# Substitutions in an antibody Fv against an ArsR family regulator

An arginine projecting from a helix, with a proline beside it and more basic side chains nearby, marked the site on this target, an ArsR family DNA-binding transcriptional regulator from Bacteroidota. The binder was an antibody Fv. All structures and binding outcomes here were computed, not measured.

Target sequence: MDVFQAIADPTRRQIISLLANASLPVNAVAHNFDMTRPAISKHLRILTKCGLVTIRKEGRERYCTVVLSQLAAIGHWVIQYQHFWTDVPDPAAYRRPTYKRRKDDQ

Starting design: VH: QITLKESGPTLVKPTQTLTLTCTFSGFSLSDSGVVASWIRQPPGKALEWLASIYESGDKYNNPSLKSRLTVTKDTSKNQVVLTMTNMDPVDTATYYCARYQDNDDDDYDETVWGQGTLVTVSS VL: DIQMTQSPSSLSTSVGDRVTITCRASQGIDDDLAWYQQKPGKAPKLLIYAADKLASGVASRFSGSGSGTDFTFTISSLQPEDVATYFCQQLLLYPLTFGQGTKLEIK

Predicted starting complex, target first:
Amino acid sequence: MDVFQAIADPTRRQIISLLANASLPVNAVAHNFDMTRPAISKHLRILTKCGLVTIRKEGRERYCTVVLSQLAAIGHWVIQYQHFWTDVPDPAAYRRPTYKRRKDDQ
Amino acid sequence: QITLKESGPTLVKPTQTLTLTCTFSGFSLSDSGVVASWIRQPPGKALEWLASIYESGDKYNNPSLKSRLTVTKDTSKNQVVLTMTNMDPVDTATYYCARYQDNDDDDYDETVWGQGTLVTVSS
Amino acid sequence: DIQMTQSPSSLSTSVGDRVTITCRASQGIDDDLAWYQQKPGKAPKLLIYAADKLASGVASRFSGSGSGTDFTFTISSLQPEDVATYFCQQLLLYPLTFGQGTKLEIK
């Protein structure tokens, strides 16, 4: 399973978001979901097997750490198409959404 | 080897409180990723999940029974205790404890059940 | 709550036959499904977890498939020792729920 397949699942994307802020014990990751422990453990194994997460035993806890560098291929693919959603309907450019409907100066 | 043993009374009168103890060996209830559960099976009927307790102490009770159920653990004795109030003849069942453990290094989960204890509720 | 519906409720077939049992969830449960075997007077025994993964020490004639709402359990060639009740369990959400069971007999 490659990185694109691994992040296609919404739960796995939410796990990555949690871990982007800090390494967390497996129980702390699981606590953020209305899902059972077996269900969450399955997603963690998928993320570990593709290299997006590492799990390290520290004392009696198992800590999950995201390997953010593994997202680089996704970022490079997405950046190719950044023009379509950076919201440049006029190449002379302004930002969305509502402050454009008010004249500040000029 | 991991083993689970249920203990407690086998006969209870209606309205009494049932207390069952599950004693675990071969692992610690304080190990990360451990979930202990209680499940029952009335004679000839489907299994019904009652309650689970995590290593963290977090608890989940079957909503249909939640006011009657209390689950606690004693990590020093490696035991989980189920208390069920206001017993009725319809609560006659075999009561099982079970332990789930995830394993991040292996590609499988492990669930182990106790042998079960039949609790009969009758006058 | 997620309801699990098994079919058939009972099945009688011959040694060596292929056995198929189905389980339907009332909502999507991904592959968070287990299959158990229970012989009279015994605790359930895990056969299949994560819908299609064989539990440790379980004979290779047992298999599972499916995801979402529709799941299938198969015995490729029925053996005499396979006479038991079989049931599924969803493990996605609390309360954990079980199928009503399929009693398997040899005719």

Binder residues carry the label HC (heavy chain) or LC (light chain) and are numbered sequentially along each chain; unlabelled residues are the target's. The arginine was Arg37, and the proline Pro38. Each candidate was compared with its parent, the best design up to that point.

## HC aspartate 102 to leucine

In CDR-H3, HC Asp102 formed salt bridges with Arg37 and Arg62 and was hydrogen-bonded to Ser41. Benchmarked against the starting design, the leucine variant ranked far higher for predicted binding and became the parent.

The leucine lay against Arg37 and Pro38, and the pose shifted. HC Asp106 now paired with Arg37, HC Tyr60 met His31 and the HC Asp105 backbone bonded to Arg45, while HC Val35, HC Tyr54 and HC Tyr100 lost contacts. The gain may have come from covering nonpolar surface while another aspartate balanced the arginine's charge.

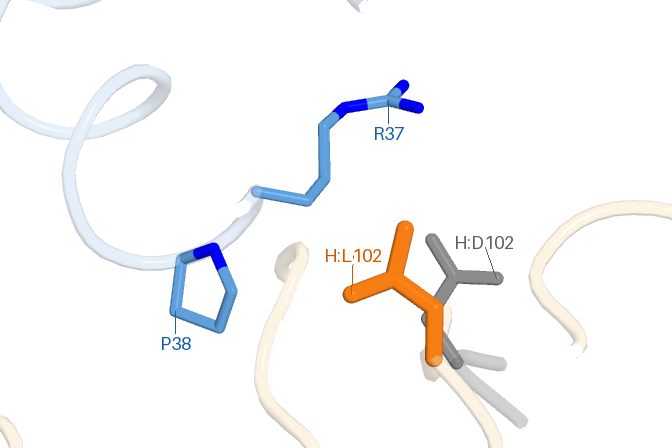
HC aspartate 102 to leucine, with the old binder laid onto the new pose: old side chain gray, new one orange, and target Arg37 and Pro38 blue. Only one of the repeated predictions is pictured each time, with dashes for its possible hydrogen bonds; a bond that most other predictions lack is treated as absent in the text.

## HC tyrosine 60 to phenylalanine

HC Tyr60, in CDR-H2, rested on His31. If phenylalanine was introduced, the prediction went, binding would stay about the same, so the parent was kept. The new ring touched His31 and Asp34, and the HC Lys59 backbone bonded to His31. The hydroxyl seemed dispensable.

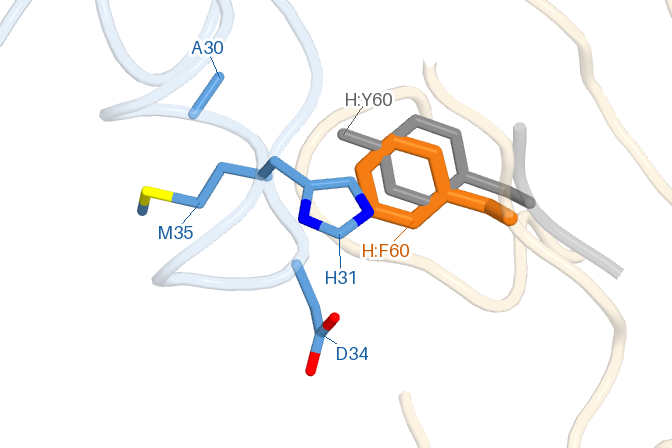
HC tyrosine 60 to phenylalanine, near target His31 and Asp34.

## HC aspartate 106 to leucine and LC aspartate 31 to serine

This candidate replaced HC Asp106, which paired with Arg37 and Arg62 and hydrogen-bonded to Ser41, and LC Asp31 of CDR-L1, which paired with Lys42. The computed outcome for binding was a steep decline, and neither substitution was retained.

The leucine leaned on Ser41 and Lys42, while the serine found no lasting partner. New salt bridges from HC Glu55 to Arg37 and HC Asp107 to Lys42 did not compensate. Removing acids from a basic surface probably caused the loss, though their shares could not be separated.

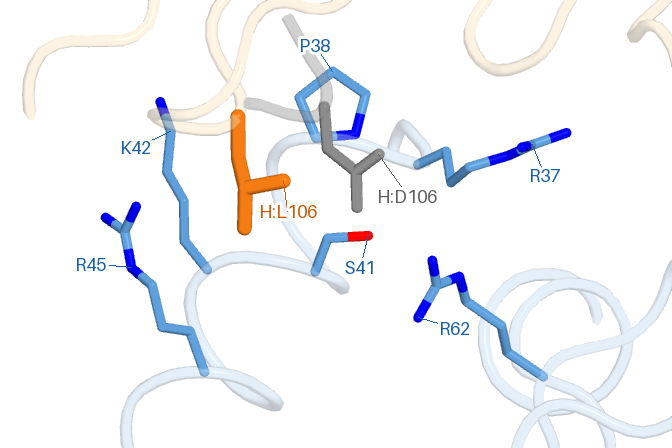
HC aspartate 106 to leucine, among target Arg37, Ser41, Lys42 and Arg62.

## LC aspartate 30 to tyrosine

LC Asp30, in CDR-L1, lay against Lys42. The short version for tyrosine here: likely no change in predicted binding, and no new parent. The tyrosine hydrogen-bonded to Asp9 and touched His43, while LC Leu92 lost contact with Ala39. Gains and losses may have cancelled.

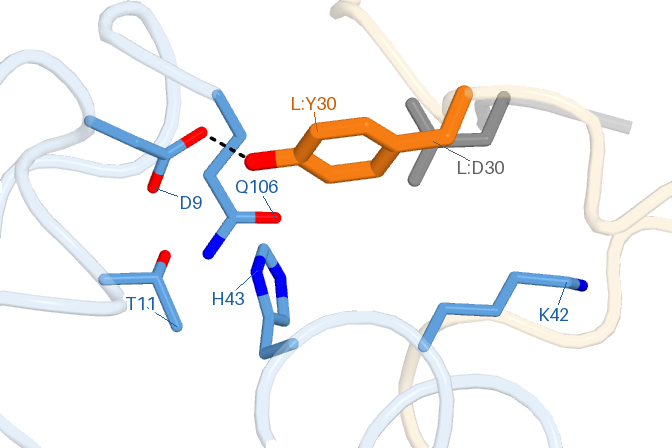
LC aspartate 30 to tyrosine, with target Asp9, Lys42 and His43.

## LC leucine 92 to tyrosine

Consider tyrosine in place of LC Leu92, a CDR-L3 residue that touched Ala39 and shared a backbone hydrogen bond with Thr36. It helped modelled binding and was carried forward.

The tyrosine preserved those contacts, lay against Met35 and hydrogen-bonded to His43. Elsewhere, HC Asp107 paired with Lys42 and LC Asp32 met Pro38. A longer side chain with a polar tip plausibly suited a nonpolar patch bordered by histidine.

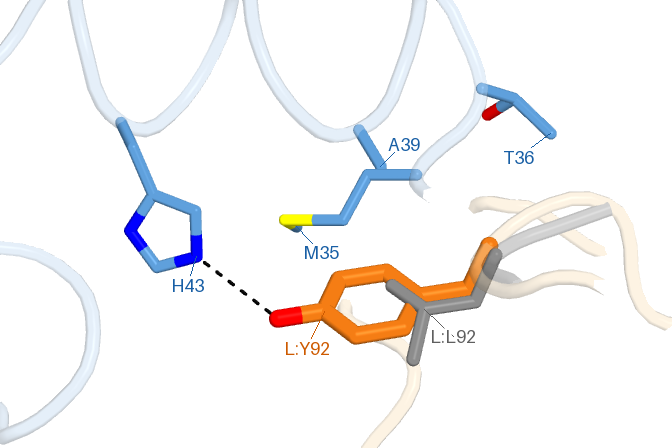
LC leucine 92 to tyrosine, beside target Met35, Thr36, Ala39 and His43.

## HC tyrosine 108 to phenylalanine and LC leucine 93 to histidine

HC Tyr108 of CDR-H3 sat on Pro38, and LC Leu93 of CDR-L3 on Met35. Set against the parent, the double variant ranked higher for predicted binding, and both substitutions were kept.

The phenylalanine stayed on Pro38, while the histidine touched Asp34 and bonded to the Phe33 backbone. HC Tyr54 regained Arg37, and HC Glu55 paired with Arg60. The histidine's hydrogen bond offered one explanation, but neither substitution was tested alone.

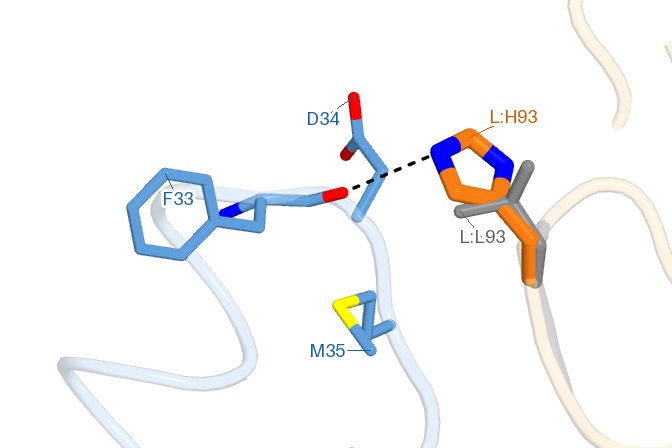
LC leucine 93 to histidine, along target Phe33, Asp34 and Met35.

## HC tyrosine 54 to glycine

HC Tyr54, in CDR-H2, lay along Arg37 and bonded to its backbone. With glycine introduced, binding was expected to stay about the same, and the parent stood.

Glycine made no stable contact, and HC Glu55 traded its Arg60 salt bridge for a hydrogen bond to Asn27. The tyrosine apparently contributed less than its contacts suggested.

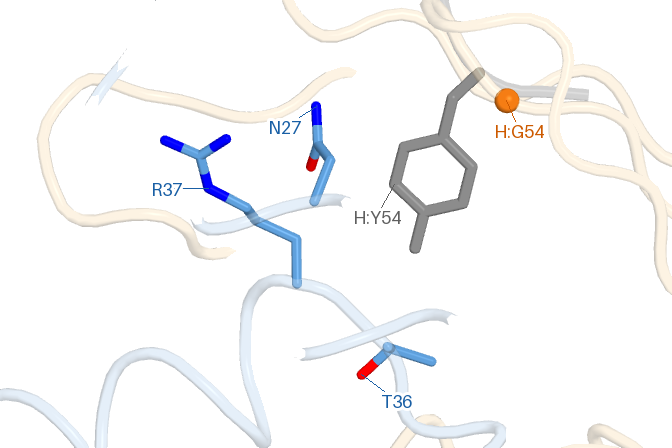
HC tyrosine 54 to glycine, near target Asn27, Thr36 and Arg37.

## LC tyrosine 94 to leucine

Leucine replaced LC Tyr94, a CDR-L3 residue that spanned Asp34, Met35 and Thr36 and bonded backbone to backbone with Asp34. The predicted outcome was a decline in binding, so the tyrosine stayed.

Leucine held only the Asp34 contacts. HC Tyr54 also left Arg37, and HC Ser56 lost its bond to Asn27. The smaller side chain probably covered too little of the target loop.

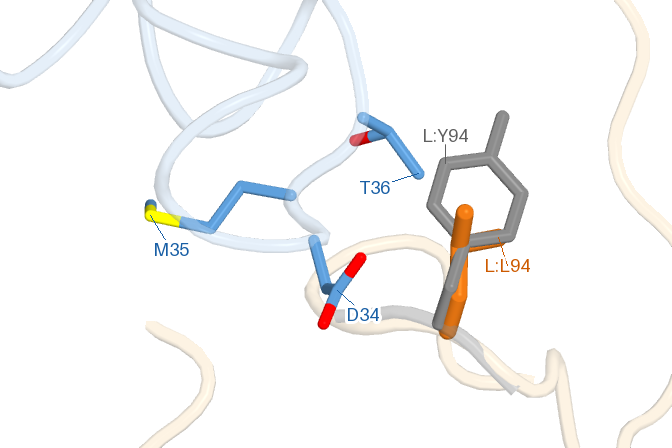
LC tyrosine 94 to leucine, with target Asp34, Met35 and Thr36.

## HC serine 32 to tyrosine

HC Ser32, in CDR-H1, had no persistent contact with the target. In brief, tyrosine likely made no difference to computed binding, and it was not adopted. It hydrogen-bonded to Arg37 and rested on Arg60, so the contacts did not explain the flat result.

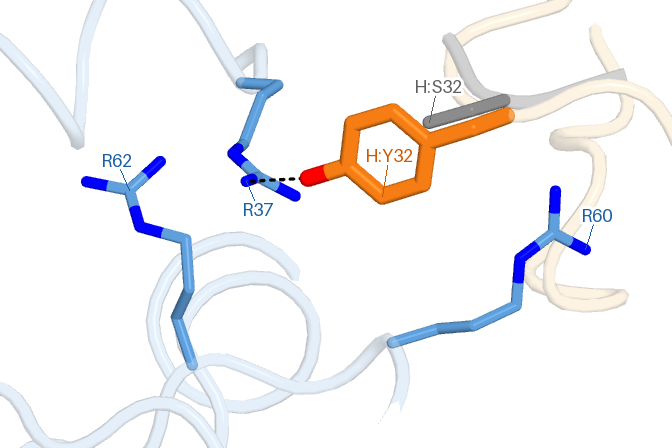
HC serine 32 to tyrosine, near target Arg37, Arg60 and Arg62.

## HC tyrosine 60 to proline

Take HC Tyr60 again, still resting on His31, this time changed to proline. The substitution hurt predicted binding and was dropped.

Proline did not engage the target, and contacts from HC Tyr54 to Arg37 and HC Ser56 to Asn27 were lost. Since phenylalanine had been tolerated, the likely cause was the missing ring, proline's constraint on the backbone, or both.

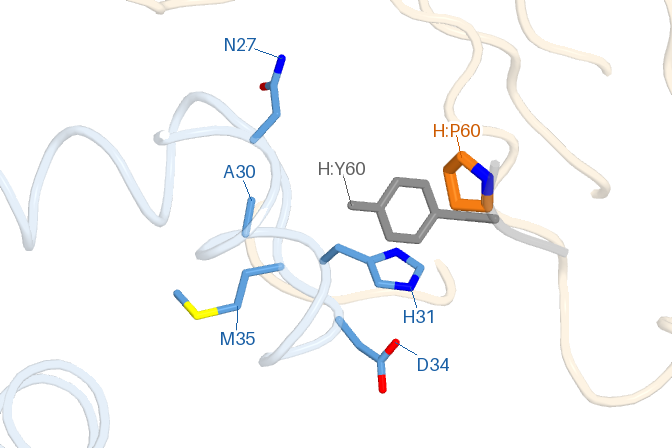
HC tyrosine 60 to proline, with target Asn27, His31 and Asp34.

## HC glutamate 55 to tryptophan and LC tyrosine 94 to lysine

HC Glu55 of CDR-H2 paired with Arg60, and LC Tyr94 covered Asp34 through Thr36. Compared with the parent, this candidate ranked lower for modelled binding and was set aside.

The tryptophan lay on Arg37 and bonded to the Arg60 backbone. The lysine kept the Asp34 contacts and bonded to the backbones of Phe33 and Met35, but the packing against Met35 and Thr36 was gone. As with leucine, losing the ring may have mattered, although the tryptophan could also have been responsible.

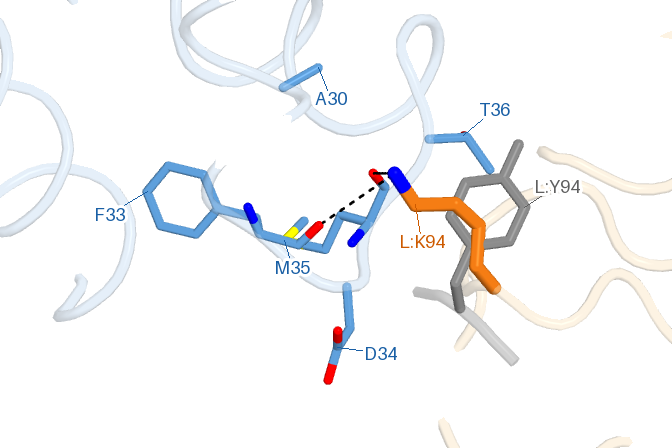
LC tyrosine 94 to lysine, along target Phe33, Asp34, Met35 and Thr36.

## LC aspartate 32 to tyrosine

LC Asp32, in CDR-L1, touched Pro38 and Ala39 and formed a salt bridge with Lys42. If tyrosine took its place, binding was predicted to weaken, so the aspartate remained.

The tyrosine contacted the same residues and bonded to the Pro38 backbone. However, Lys42 also lost its salt bridges to LC Asp31 and HC Asp107, pairing instead with LC Asp30. A bulky neutral ring seemed to disrupt the acidic cluster around the lysine.

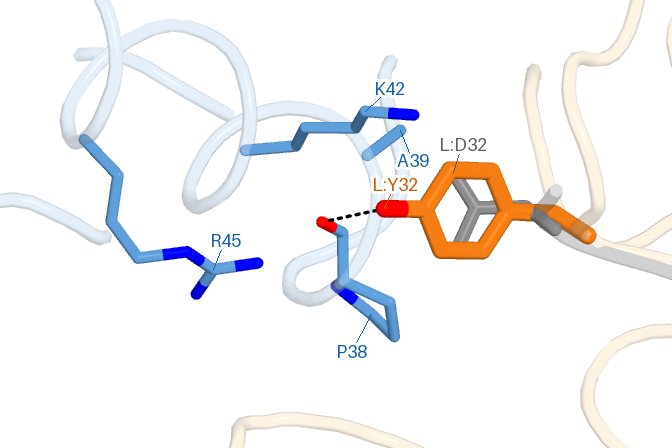
LC aspartate 32 to tyrosine, beside target Pro38, Ala39 and Lys42.

## HC glutamate 55 to lysine and HC aspartate 106 to tyrosine

Substitutions were made at HC Glu55, the partner of Arg60, and HC Asp106, the partner of Arg37, Ser41 and Arg62. The result was a decline in computed binding, leaving the parent in place.

The lysine made no steady contact. The tyrosine touched Ser41 and hydrogen-bonded to Arg62 but could not form salt bridges. Lost charge complementarity was a likely reason, consistent with the earlier candidate lacking HC Asp106, though neither isolated that position.

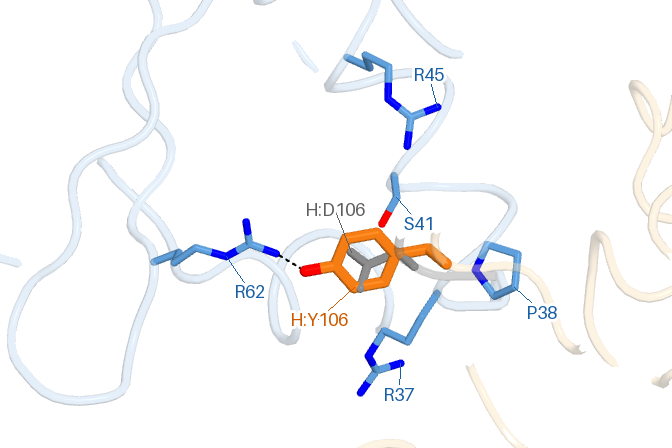
HC aspartate 106 to tyrosine, among target Arg37, Ser41 and Arg62.

## HC tyrosine 54 to aspartate

HC Tyr54 contacted Arg37 through packing and a hydrogen bond. The short version for aspartate: likely no change in predicted binding, so the tyrosine was kept.

Like glycine, aspartate found no lasting partner, and HC Glu55 again switched from Arg60 to Asn27. An extra negative charge apparently offered little without a salt bridge.

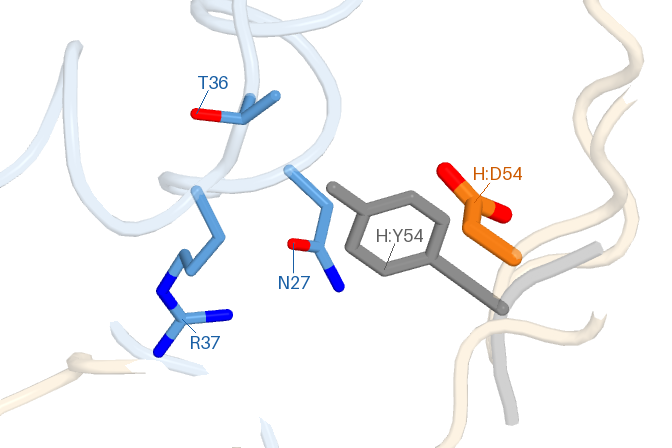
HC tyrosine 54 to aspartate, near target Asn27, Thr36 and Arg37.

## HC aspartate 105 to glutamate

Consider glutamate in place of HC Asp105, whose backbone bonded to Arg45 from CDR-H3. It left modelled binding about the same and was not carried forward. The bond persisted, presumably because a main-chain contact depends little on side-chain length.

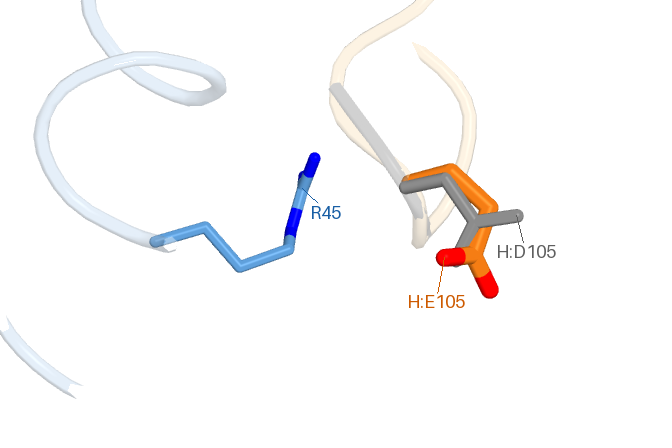
HC aspartate 105 to glutamate, with target Arg45.

## The resulting design

The best design combined HC aspartate 102 to leucine, HC tyrosine 108 to phenylalanine, LC leucine 92 to tyrosine and LC leucine 93 to histidine. It ranked far above the start for predicted binding, and its interface was modelled with confidence.

Final design: VH: QITLKESGPTLVKPTQTLTLTCTFSGFSLSDSGVVASWIRQPPGKALEWLASIYESGDKYNNPSLKSRLTVTKDTSKNQVVLTMTNMDPVDTATYYCARYQLNDDDDFDETVWGQGTLVTVSS VL: DIQMTQSPSSLSTSVGDRVTITCRASQGIDDDLAWYQQKPGKAPKLLIYAADKLASGVASRFSGSGSGTDFTFTISSLQPEDVATYFCQQLYHYPLTFGQGTKLEIK

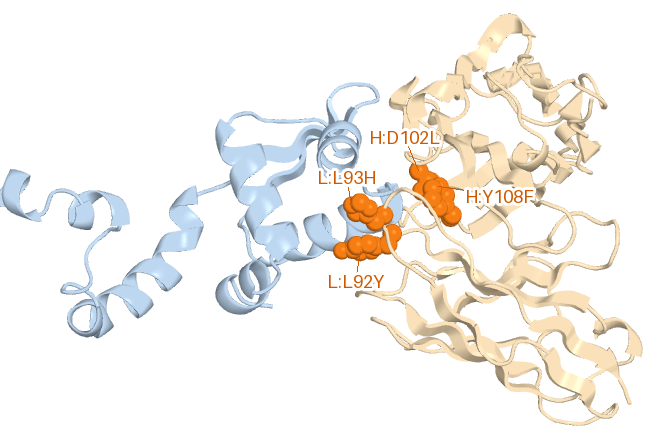
The whole final complex, with the target pale blue, the binder pale orange and side chains that differ from the start as orange spheres.

## What the target wanted from a binder

The predictions favored nonpolar contact at Arg37 and Pro38, with acids nearby. Leucine at HC 102 gave the largest gain, and phenylalanine at HC 108 also covered the proline. Aspartate was preferred to tyrosine at LC 32, facing Lys42. Aspartate also appeared useful at HC 106, facing Arg37 and Arg62, on the evidence of paired substitutions.

From His31 to Thr36, the predictions favored rings: tyrosine at LC 92 and LC 94, tyrosine or phenylalanine at HC 60, and possibly histidine at LC 93. HC 32, HC 54, HC 105 and LC 30 tolerated the substitutions tried without benefiting.

The changes to avoid, by these predictions, were stripping acids from around Arg37, Lys42 and Arg62, placing proline at HC 60, and giving up the ring at LC 94.